# Substitutions at the interface between a nanobody and a DUF1987 protein

The target is a DUF1987 domain-containing protein from Bacteroidales, possibly a single domain of it, with the sequence: MDTLKIEEKLDSPMVFADAQNGYFEIKGKSLPEDAVEFYTPLDKYVAEYIKNPQPKTVFNLKLEYLNTSSSKKILDIISHFEKLPSQGYEVELNWYHRDDDQDMIDEGIEFAHMTTLKVNFIAEQ

The binder is a 119-residue nanobody (VHH) with the starting sequence: DVQLVESGGGLVQAGGSLRLSCAASGFTFSDAHMLWGRQAPGKGREWVSGILADSGFTAYASSVKGRFTISRDNAKNTLYLQMNNLKPEDTALYYCAKPLGKGSRGAYWGQGTQVTVSS

Backbone model:
């Protein structure tokens, strides 16, 4: 599978997906006008990836801001990985946050509650 | 007025335990997400743990996971932090916090309670 790359813009995040290395990243502000349309390429990429996943998958969420529609789509995408641990694959899901951003910390906690995957909380310097 | 009053801090040996309390008033406690943060001398404030209002789901900073336990008693309007296996790097002023709400980065903070862990 080729790498998926979407450039960061003012109101939409960078998306990077690399099936060869089992690495996924979303970074920046997620305020797309149509979250379904924006995230569909990543959703399809992940749906294909999980058919032959790497032994370890890393997904880094480095979100500065997140609207409700984006949160729902990201959770849908993450749900593809939820069966992998019981199949013997390792999934490392990382929520990056600033310690002075209580709203994004709360979003991360809600995100962790809504998935069966373990979510690691990582403070940014 | 929102008020958060922390207590239970003190001096403890490394490897010891403390339980912090936060008495809350001025809002419907059972409807609020609640957090613990801490600030060591010369450092910025660090998030430690959080607990959701509706589900009671808890989350922890990696530095304290497995050692600290957040809990709440909605009947007493009280938030707790059980701190076990304390380390000198846990030395800080500990604050409970009520986030302002969705879309806001800020929170209401208490005065804090000092925890000092000697080696």
């Amino acid at each position: 599978m080729d790498t998926l790359k979407i450039e960061e813009k003012l109101d939409s995040p960078m998306v990077f997906a690399d099936a060869q290395n089992g690495y996924f990243e979303i970074k920046g502000k997620s305020l797309p006008e149509d979250a379904v349309e924006f995230y569909t390429p990543l959703d399809k990429y992940v749906a294909e990836y999980i058919k032959n996943p790497q032994p370890k998958t890393v997904f880094n969420l480095k979100l500065e801001y997140l609207n409700t529609s984006s949160s729902k789509k990201i959770l849908d995408i993450i749900s593809h990985f939820e069966k992998l641990p019981s199949q013997g694959y390792e999934v490392e899901l990382n929520w990056y946050h600033r310690d002075d951003d209580q709203d994004m910390i709360d979003e991360g906690i809600e995100f962790a509650h809504m998935t069966t995957l373990k979510v690691n909380f990582i403070a940014e310097q | 007025d929102v008020q958060l009053v922390e207590s239970g801090g003190g001096l403890v040996q490394a490897g010891g335990s403390l339980r912090l309390s936060c008495a809350a008033s001025g809002f419907t406690f059972s409807d609020a997400h609640m957090l613990w943060g801490r600030q060591a001398p010369g450092k910025g404030r660090e998030w430690v743990s959080g607990i959701l209002a509706d589900s009671g789901f808890t989350a922890y900073a990696s530095s304290v996971k497995g050692r600290f336990t957040i809990s709440r008693d909605n009947a007493k309007n009280t938030l707790y932090l059980q701190m076990n296996n304390l380390k000198p790097e846990d030395t800080a002023l500990y604050y409970c916090a009520k986030p302002l709400g969705k879309g806001s980065r800020g929170a209401y903070w208490g005065q804090g309670t000092q925890v000092t862990v000697s080696s």

Residues are numbered sequentially along each chain, without an antibody numbering scheme. All structures and binding effects are computed rather than measured, and may be mistaken.

The site centres on a helical stretch of the target from Gln102 to His113. Asp101, just before the helix, and Asp103, Asp106, Glu107 and Glu110 within it make much of the surface acidic, although a basic residue, Arg98, lies nearby. Ile105, Ile109 and Ala112 form a nonpolar patch with Phe121, which belongs to a strand. In the starting model, the binder's CDR3 loop faces the acidic beginning of the helix, while CDR2 and the framework residue Trp47 cover the nonpolar patch. Each variant is made from, and compared with, the best design so far, called the parent.

## Variant 1: R105Y

Judged against the starting design, R105Y is predicted to confer greatly diminished binding. The binder's Arg105, in CDR3, rests against target Asp101 and forms a salt bridge with it, while its backbone hydrogen-bonds to that of target Gln102. It also lies near the like charge of target Arg98. The tyrosine variant cannot be placed reliably on the target, so its contacts are unknown, but a rigid, neutral ring plausibly suits this acidic loop less than a flexible cation does. The starting design remains the parent.

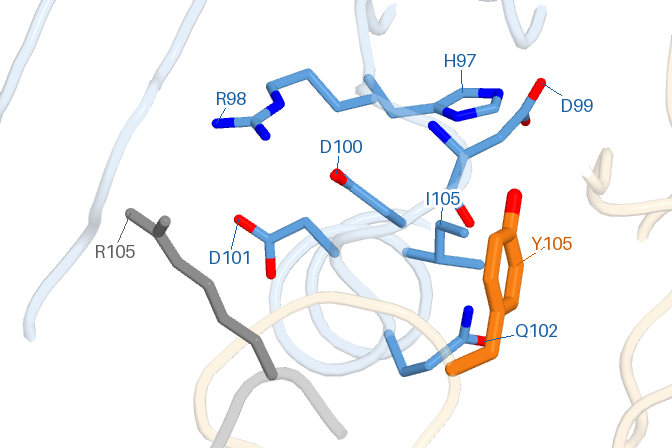
R105Y is laid onto the parent's pose beside target Arg98, Asp101 and Gln102, with the old side chain in gray, the new one in orange and target residues in blue. Here and below, any dashes link polar atoms that lie close in one sampled model; the text counts only contacts that most of the models share.

## Variant 2: P99R

In the model, P99R renders the binder stickier toward the target. Pro99 of CDR3 only packs against target Asp106. Arginine keeps that contact, extends to target Gln102 and forms salt bridges with target Asp103 and Asp106. Elsewhere, binder Ser62 gains a backbone hydrogen bond with target Phe121, and binder Trp109 loses its contact with Gln102. The benefit probably comes from placing a positive charge between carboxylates one helical turn apart. This variant becomes the parent.

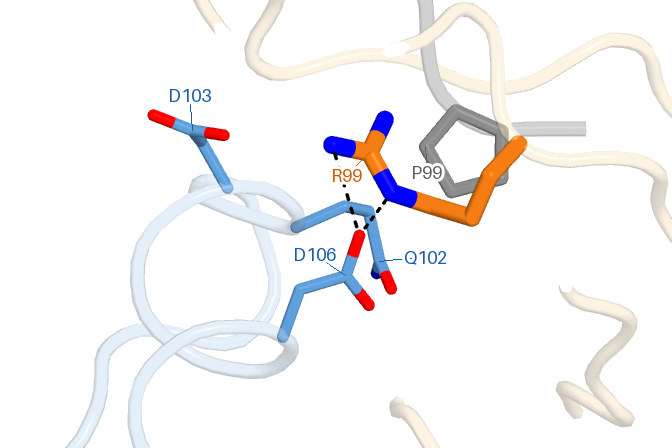
P99R is shown with target Gln102, Asp103 and Asp106.

## Variant 3: R105Y in the presence of Arg99

Much weaker binding is computed for R105Y on the new parent. Binder Arg105 still pairs with target Asp101 and bonds to the backbone of target Gln102, and replacing it again leaves no dependable model of the complex. The charge added at binder position 99 apparently cannot compensate, and the substitution is set aside.

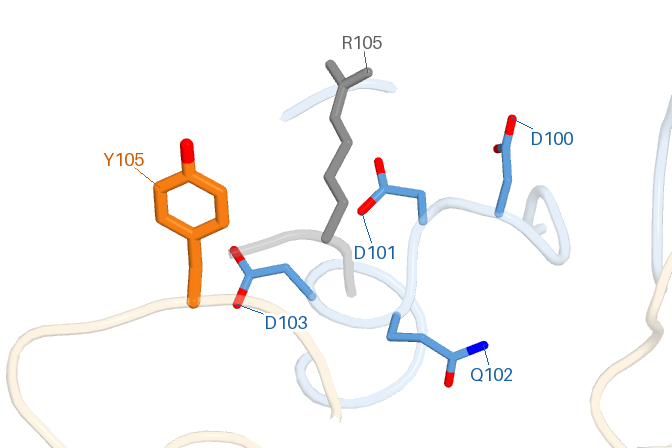
R105Y is laid onto the parent's pose near target Asp100, Asp101, Gln102 and Asp103.

## Variant 4: L35F and G106N

With L35F and G106N, the modelled complex seems far more loosely bound. At CDR1 position 35, phenylalanine lies against target Gln102, as leucine does. Gly106 of CDR3 only grazes that glutamine, and asparagine finds no lasting partner. The salt bridge from binder Lys102 to target Glu107 also disappears. Added bulk may disturb CDR3, but the effects of the two substitutions cannot be separated, and neither is kept.

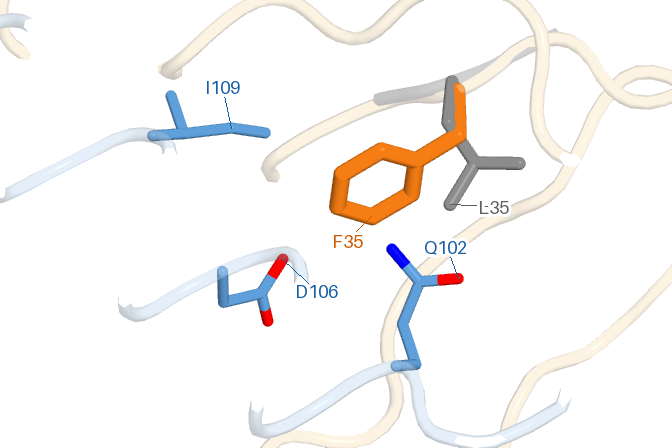
L35F is shown with target Gln102, Asp106 and Ile109.

## Variant 5: L52A

Relative to the parent, L52A is expected to diminish binding severely. Leu52 of CDR2 sits against target Ile109, a pairing of aliphatic side chains that shields both from water. The alanine variant has no trustworthy binding geometry. A methyl group is probably too short to cover the isoleucine, and leucine is retained.

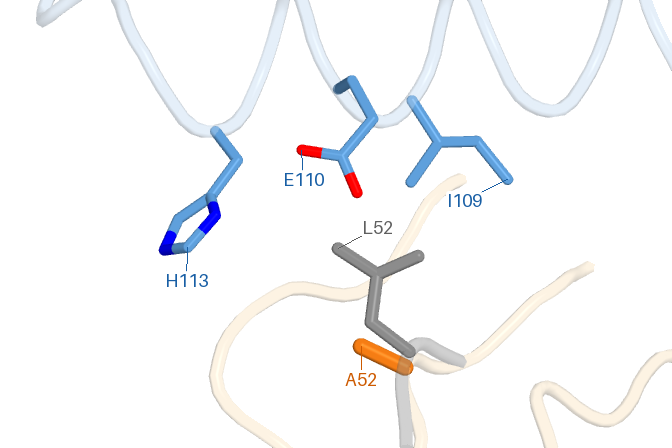
L52A is superimposed on the parent's pose beside target Ile109, Glu110 and His113.

## Variant 6: K102N

K102N is predicted to make the binder much less sticky toward the target. Lys102 of CDR3 forms a salt bridge with target Glu107, whereas the position of the asparagine variant on the target is uncertain. Asparagine is both shorter and uncharged, so loss of the ion pair is the likely cause. The parent is unchanged.

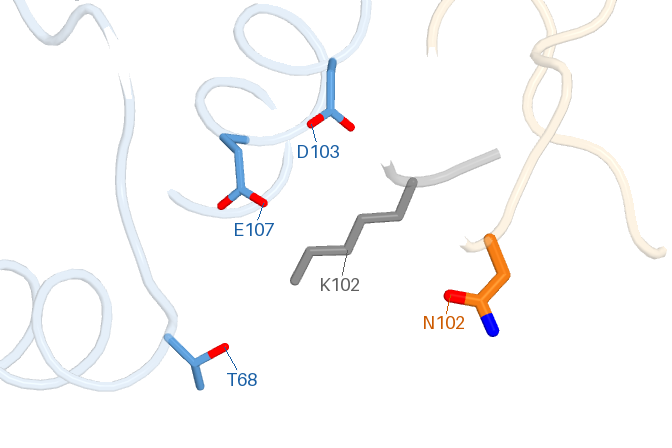
K102N is laid onto the parent's pose with target Thr68, Asp103 and Glu107.

## Variant 7: S55R

The calculation for S55R gives weaker binding. Ser55 of CDR2 lies at the rim of the interface, just brushing target His113, and arginine makes no persistent contact there. These contacts do not explain the decline, but they suggest that an acidic target does not reward a positive charge that lacks a partner. Serine stays.

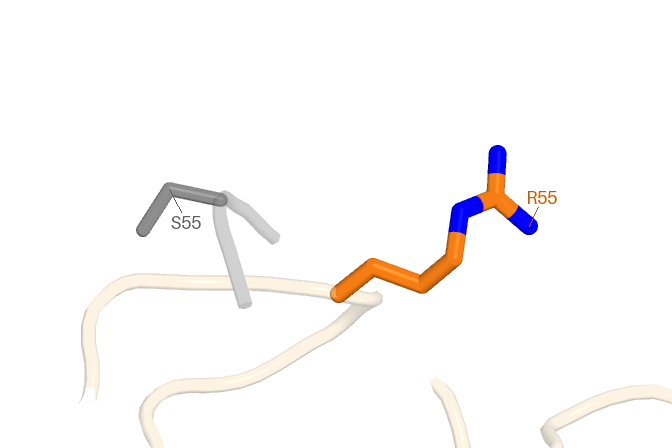
S55R is shown with the parent binder laid onto the variant's pose.

## Variant 8: L52Y

With L52Y, the predicted complex appears much more loosely bound. The leucine that meets target Ile109 gives way to a larger aromatic side chain, and no reliable contacts can be assigned to the variant. Taken with L52A, this suggests that the CDR2 position needs a particular size and shape, with alanine too small and tyrosine too bulky or polar. Leucine is again retained.

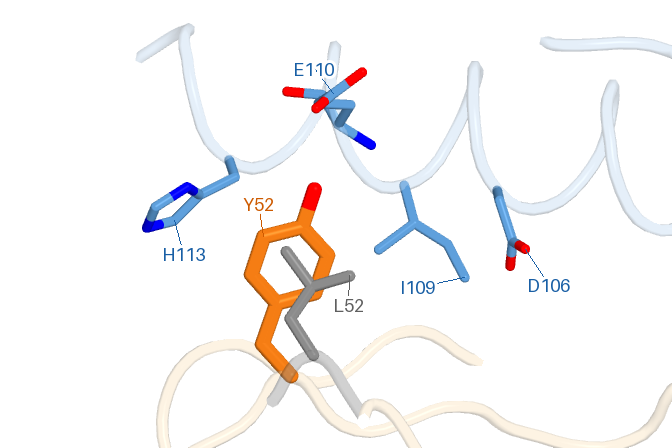
L52Y is shown among target Asp106, Ile109, Glu110 and His113.

## Variant 9: F57I

Compared with the parent, F57I confers sharply reduced binding in the prediction. Phe57 of CDR2 spreads across target Ile109, Ala112 and His113 at the far end of the helix. Isoleucine is also hydrophobic, yet the variant settles into no convincing arrangement. Its shorter, branched side chain presumably cannot span the surface that a flat ring covers, and it is not kept.

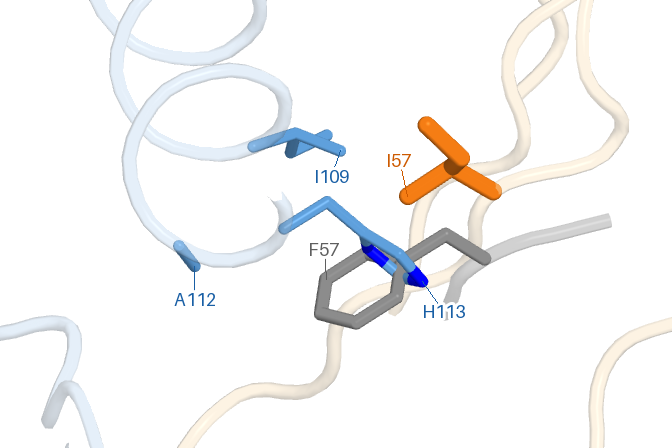
F57I is shown with target Ile109, Ala112 and His113.

## Variant 10: F57Y

As modelled, F57Y makes the binder adhere better to the target. Tyrosine preserves the ring's contacts with target Ile109, Ala112 and His113 and adds a hydrogen bond to the backbone of Ala112. Binder Leu52 also gains contact with target Glu110. The improvement plausibly reflects a polar anchor added without sacrificing aromatic packing. The parent now carries P99R and F57Y.

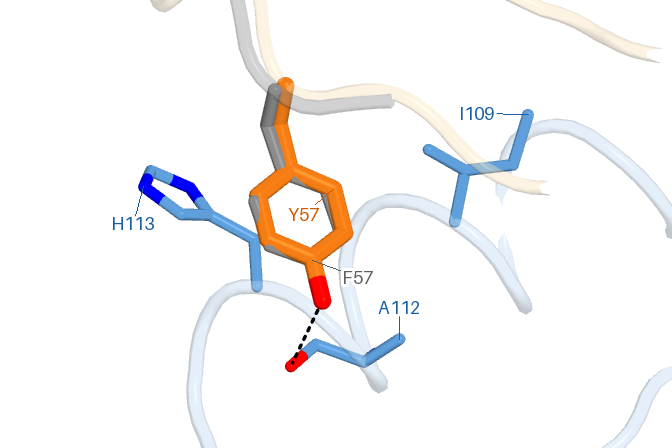
F57Y is shown with target Ile109, Ala112 and His113.

## Variant 11: G50E and R105N

Far weaker binding is computed for G50E together with R105N. Gly50 of CDR2 makes only glancing contact with target Ile109, while Arg105 of CDR3 pairs with target Asp101. The variant's own contacts cannot be determined with confidence. Glutamate may crowd a nonpolar surface with a negative charge, and asparagine removes a cation from an acidic region. Either or both could be responsible, and neither is carried forward.

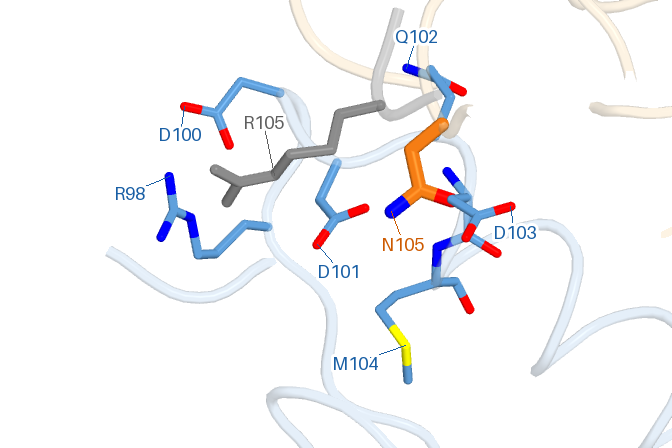
R105N is laid onto the parent's pose near target Arg98, Asp100, Asp101 and Gln102.

## Variant 12: Y57F and R105K

With Y57F and R105K, the computed complex seems more tightly bound. Restoring binder Phe57 gives up the hydrogen bond to target Ala112 but preserves the ring's packing. Binder Lys105 keeps the contact with target Asp101 and the backbone hydrogen bond with target Gln102, although it shows neither the salt bridge to Asp101 nor the close approach to target Arg98.

This design differs from variant 2 only by R105K and outranks a design that itself outranks variant 2, so the lysine appears beneficial. It may retain a general attraction to the acidic loop while easing repulsion from Arg98. Whether the return to phenylalanine helps is unknown, since Tyr57 is not tested alongside Lys105. The new parent carries P99R and R105K.

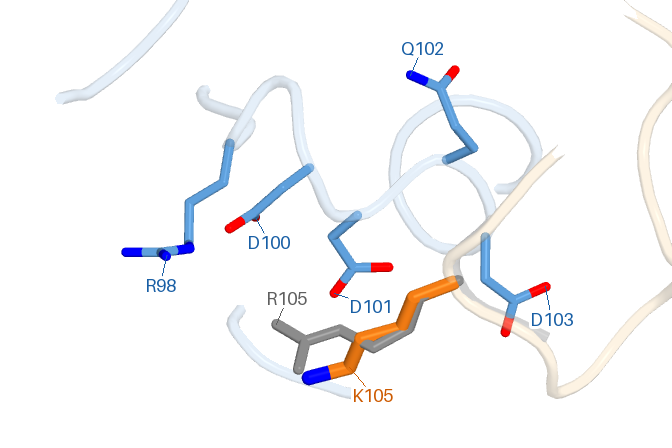
R105K is shown with target Arg98, Asp100, Asp101, Gln102 and Asp103.

## Variant 13: K102Y and K105I

Judged against this parent, K102Y and K105I together are predicted to confer much poorer binding. Binder Lys102 pairs with target Glu107, and binder Lys105 lies against target Asp101. Without them, the nanobody has no well-defined place on the target. The result is consistent with a need for positive charge in CDR3, although it does not reveal each substitution's share. Both lysines remain.

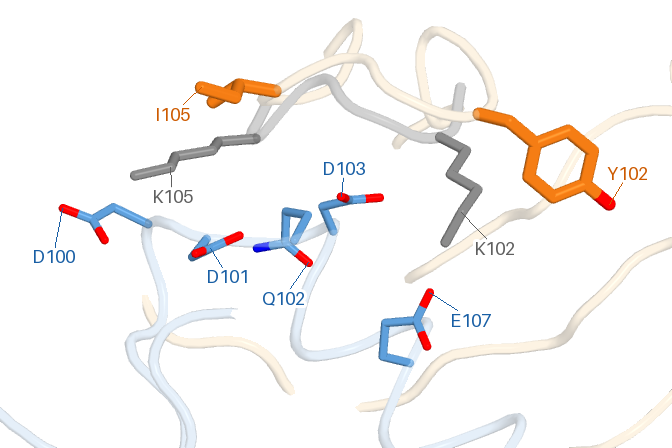
K102Y and K105I are laid onto the parent's pose beside target Asp101, Gln102, Asp103 and Glu107.

## Variant 14: R99S

In the prediction, R99S leaves the binder far less sticky toward the target. Serine at this CDR3 position hydrogen-bonds to target Asp106, but loses the arginine's salt bridges with Asp103 and Asp106 and its packing against Gln102 and Asp106. Because proline also ranks below arginine, reach and charge seem to matter more than simply touching the aspartate. Arg99 is kept.

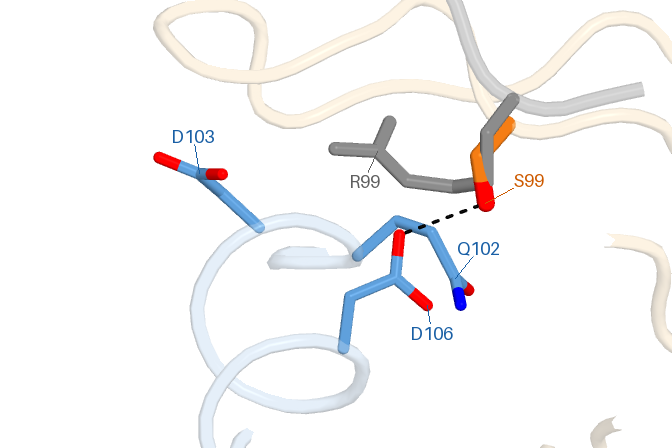
R99S is shown with target Gln102, Asp103 and Asp106.

## Variant 15: G103A and G106T

The calculation for G103A with G106T gives much weaker binding. In the parent's CDR3, the backbone of Gly103 hydrogen-bonds to target Asp103, and Gly106 lightly touches target Gln102. The variant yields no credible bound arrangement. Glycine permits close approaches and backbone angles that other residues disfavor, so either new side chain might distort the loop. Neither is adopted.

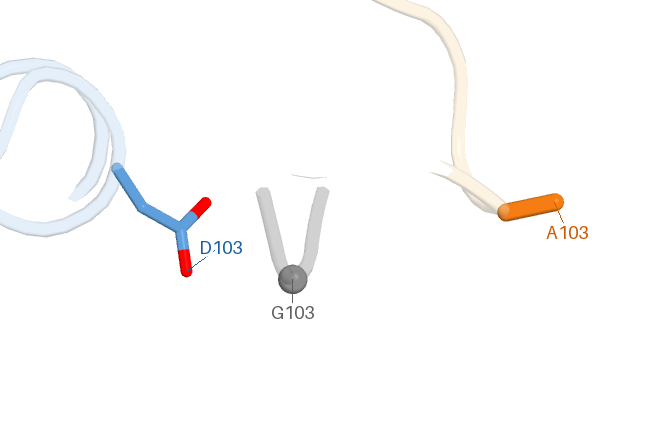
G103A is superimposed on the parent's pose next to target Asp103.

## Variant 16: F57N

With F57N, the modelled complex seems far more loosely held. The ring's packing against target Ile109, Ala112 and His113 is lost, and the binder shifts so that asparagine merely skims target Leu117, Lys118 and Val119. In CDR3, Lys102 loses its salt bridge with target Glu107, and Lys105 parts from target Asp101 and Gln102. The ring in CDR2 therefore appears to help position the whole binder. The parent stands.

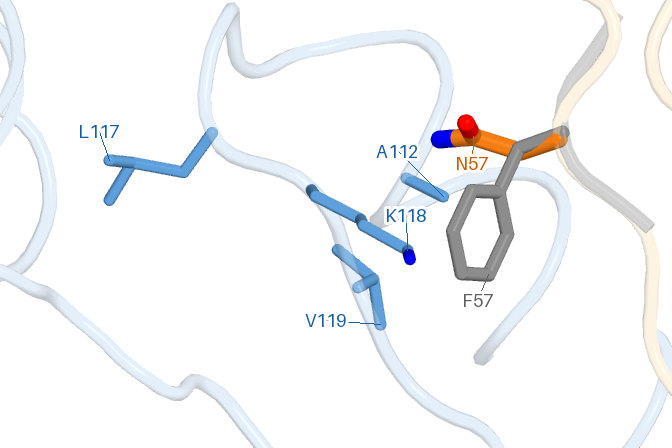
F57N is shown with the parent binder laid onto the variant's pose, near target Ala112, Leu117, Lys118 and Val119.

## The resulting design and the target's preferences

The best design overall is variant 12, which differs from the start by P99R and R105K. It is predicted to bind far better than the starting design, and its interface is modelled with confidence.

Its sequence is: DVQLVESGGGLVQAGGSLRLSCAASGFTFSDAHMLWGRQAPGKGREWVSGILADSGFTAYASSVKGRFTISRDNAKNTLYLQMNNLKPEDTALYYCAKRLGKGSKGAYWGQGTQVTVSS

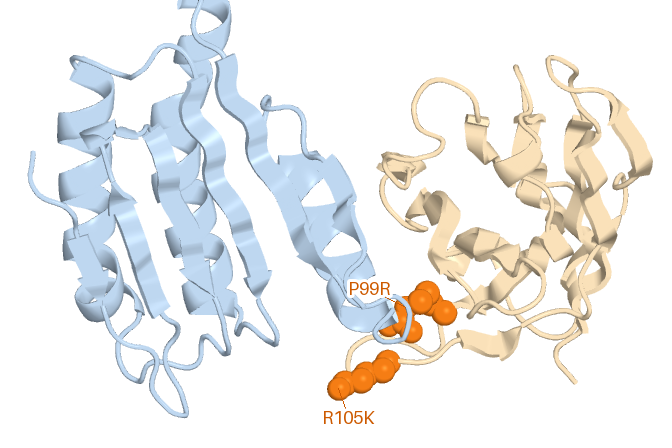
The whole final complex is shown with the target in pale blue, the binder in pale orange and the side chains introduced by P99R and R105K as orange spheres.

Over the acidic part of the site, the predictions favor long, positively charged CDR3 side chains that each reach a carboxylate. These are Arg99 at target Asp103 and Asp106, Lys102 at target Glu107, and Lys105 beside target Asp101, where lysine is preferred to arginine, perhaps because target Arg98 is close.

Over the nonpolar part, they favor a close fit from CDR2: a medium-sized aliphatic Leu52 against target Ile109, and an aromatic ring at position 57 across target Ile109, Ala112 and His113. Phenylalanine and tyrosine both serve, with tyrosine ahead in the only direct comparison. Binder Leu35, Trp47 and Ala59 add packing, and Trp47, Ser62 and Gly103 supply backbone hydrogen bonds, although none of these positions is varied alone.

The predictions argue against neutralizing the CDR3 cations, shrinking or enlarging Leu52, removing the ring at position 57, or adding an unpartnered charge at position 55. More tentatively, because the evidence comes from paired substitutions, they favor keeping Leu35 and leaving glycine at binder positions 50, 103 and 106.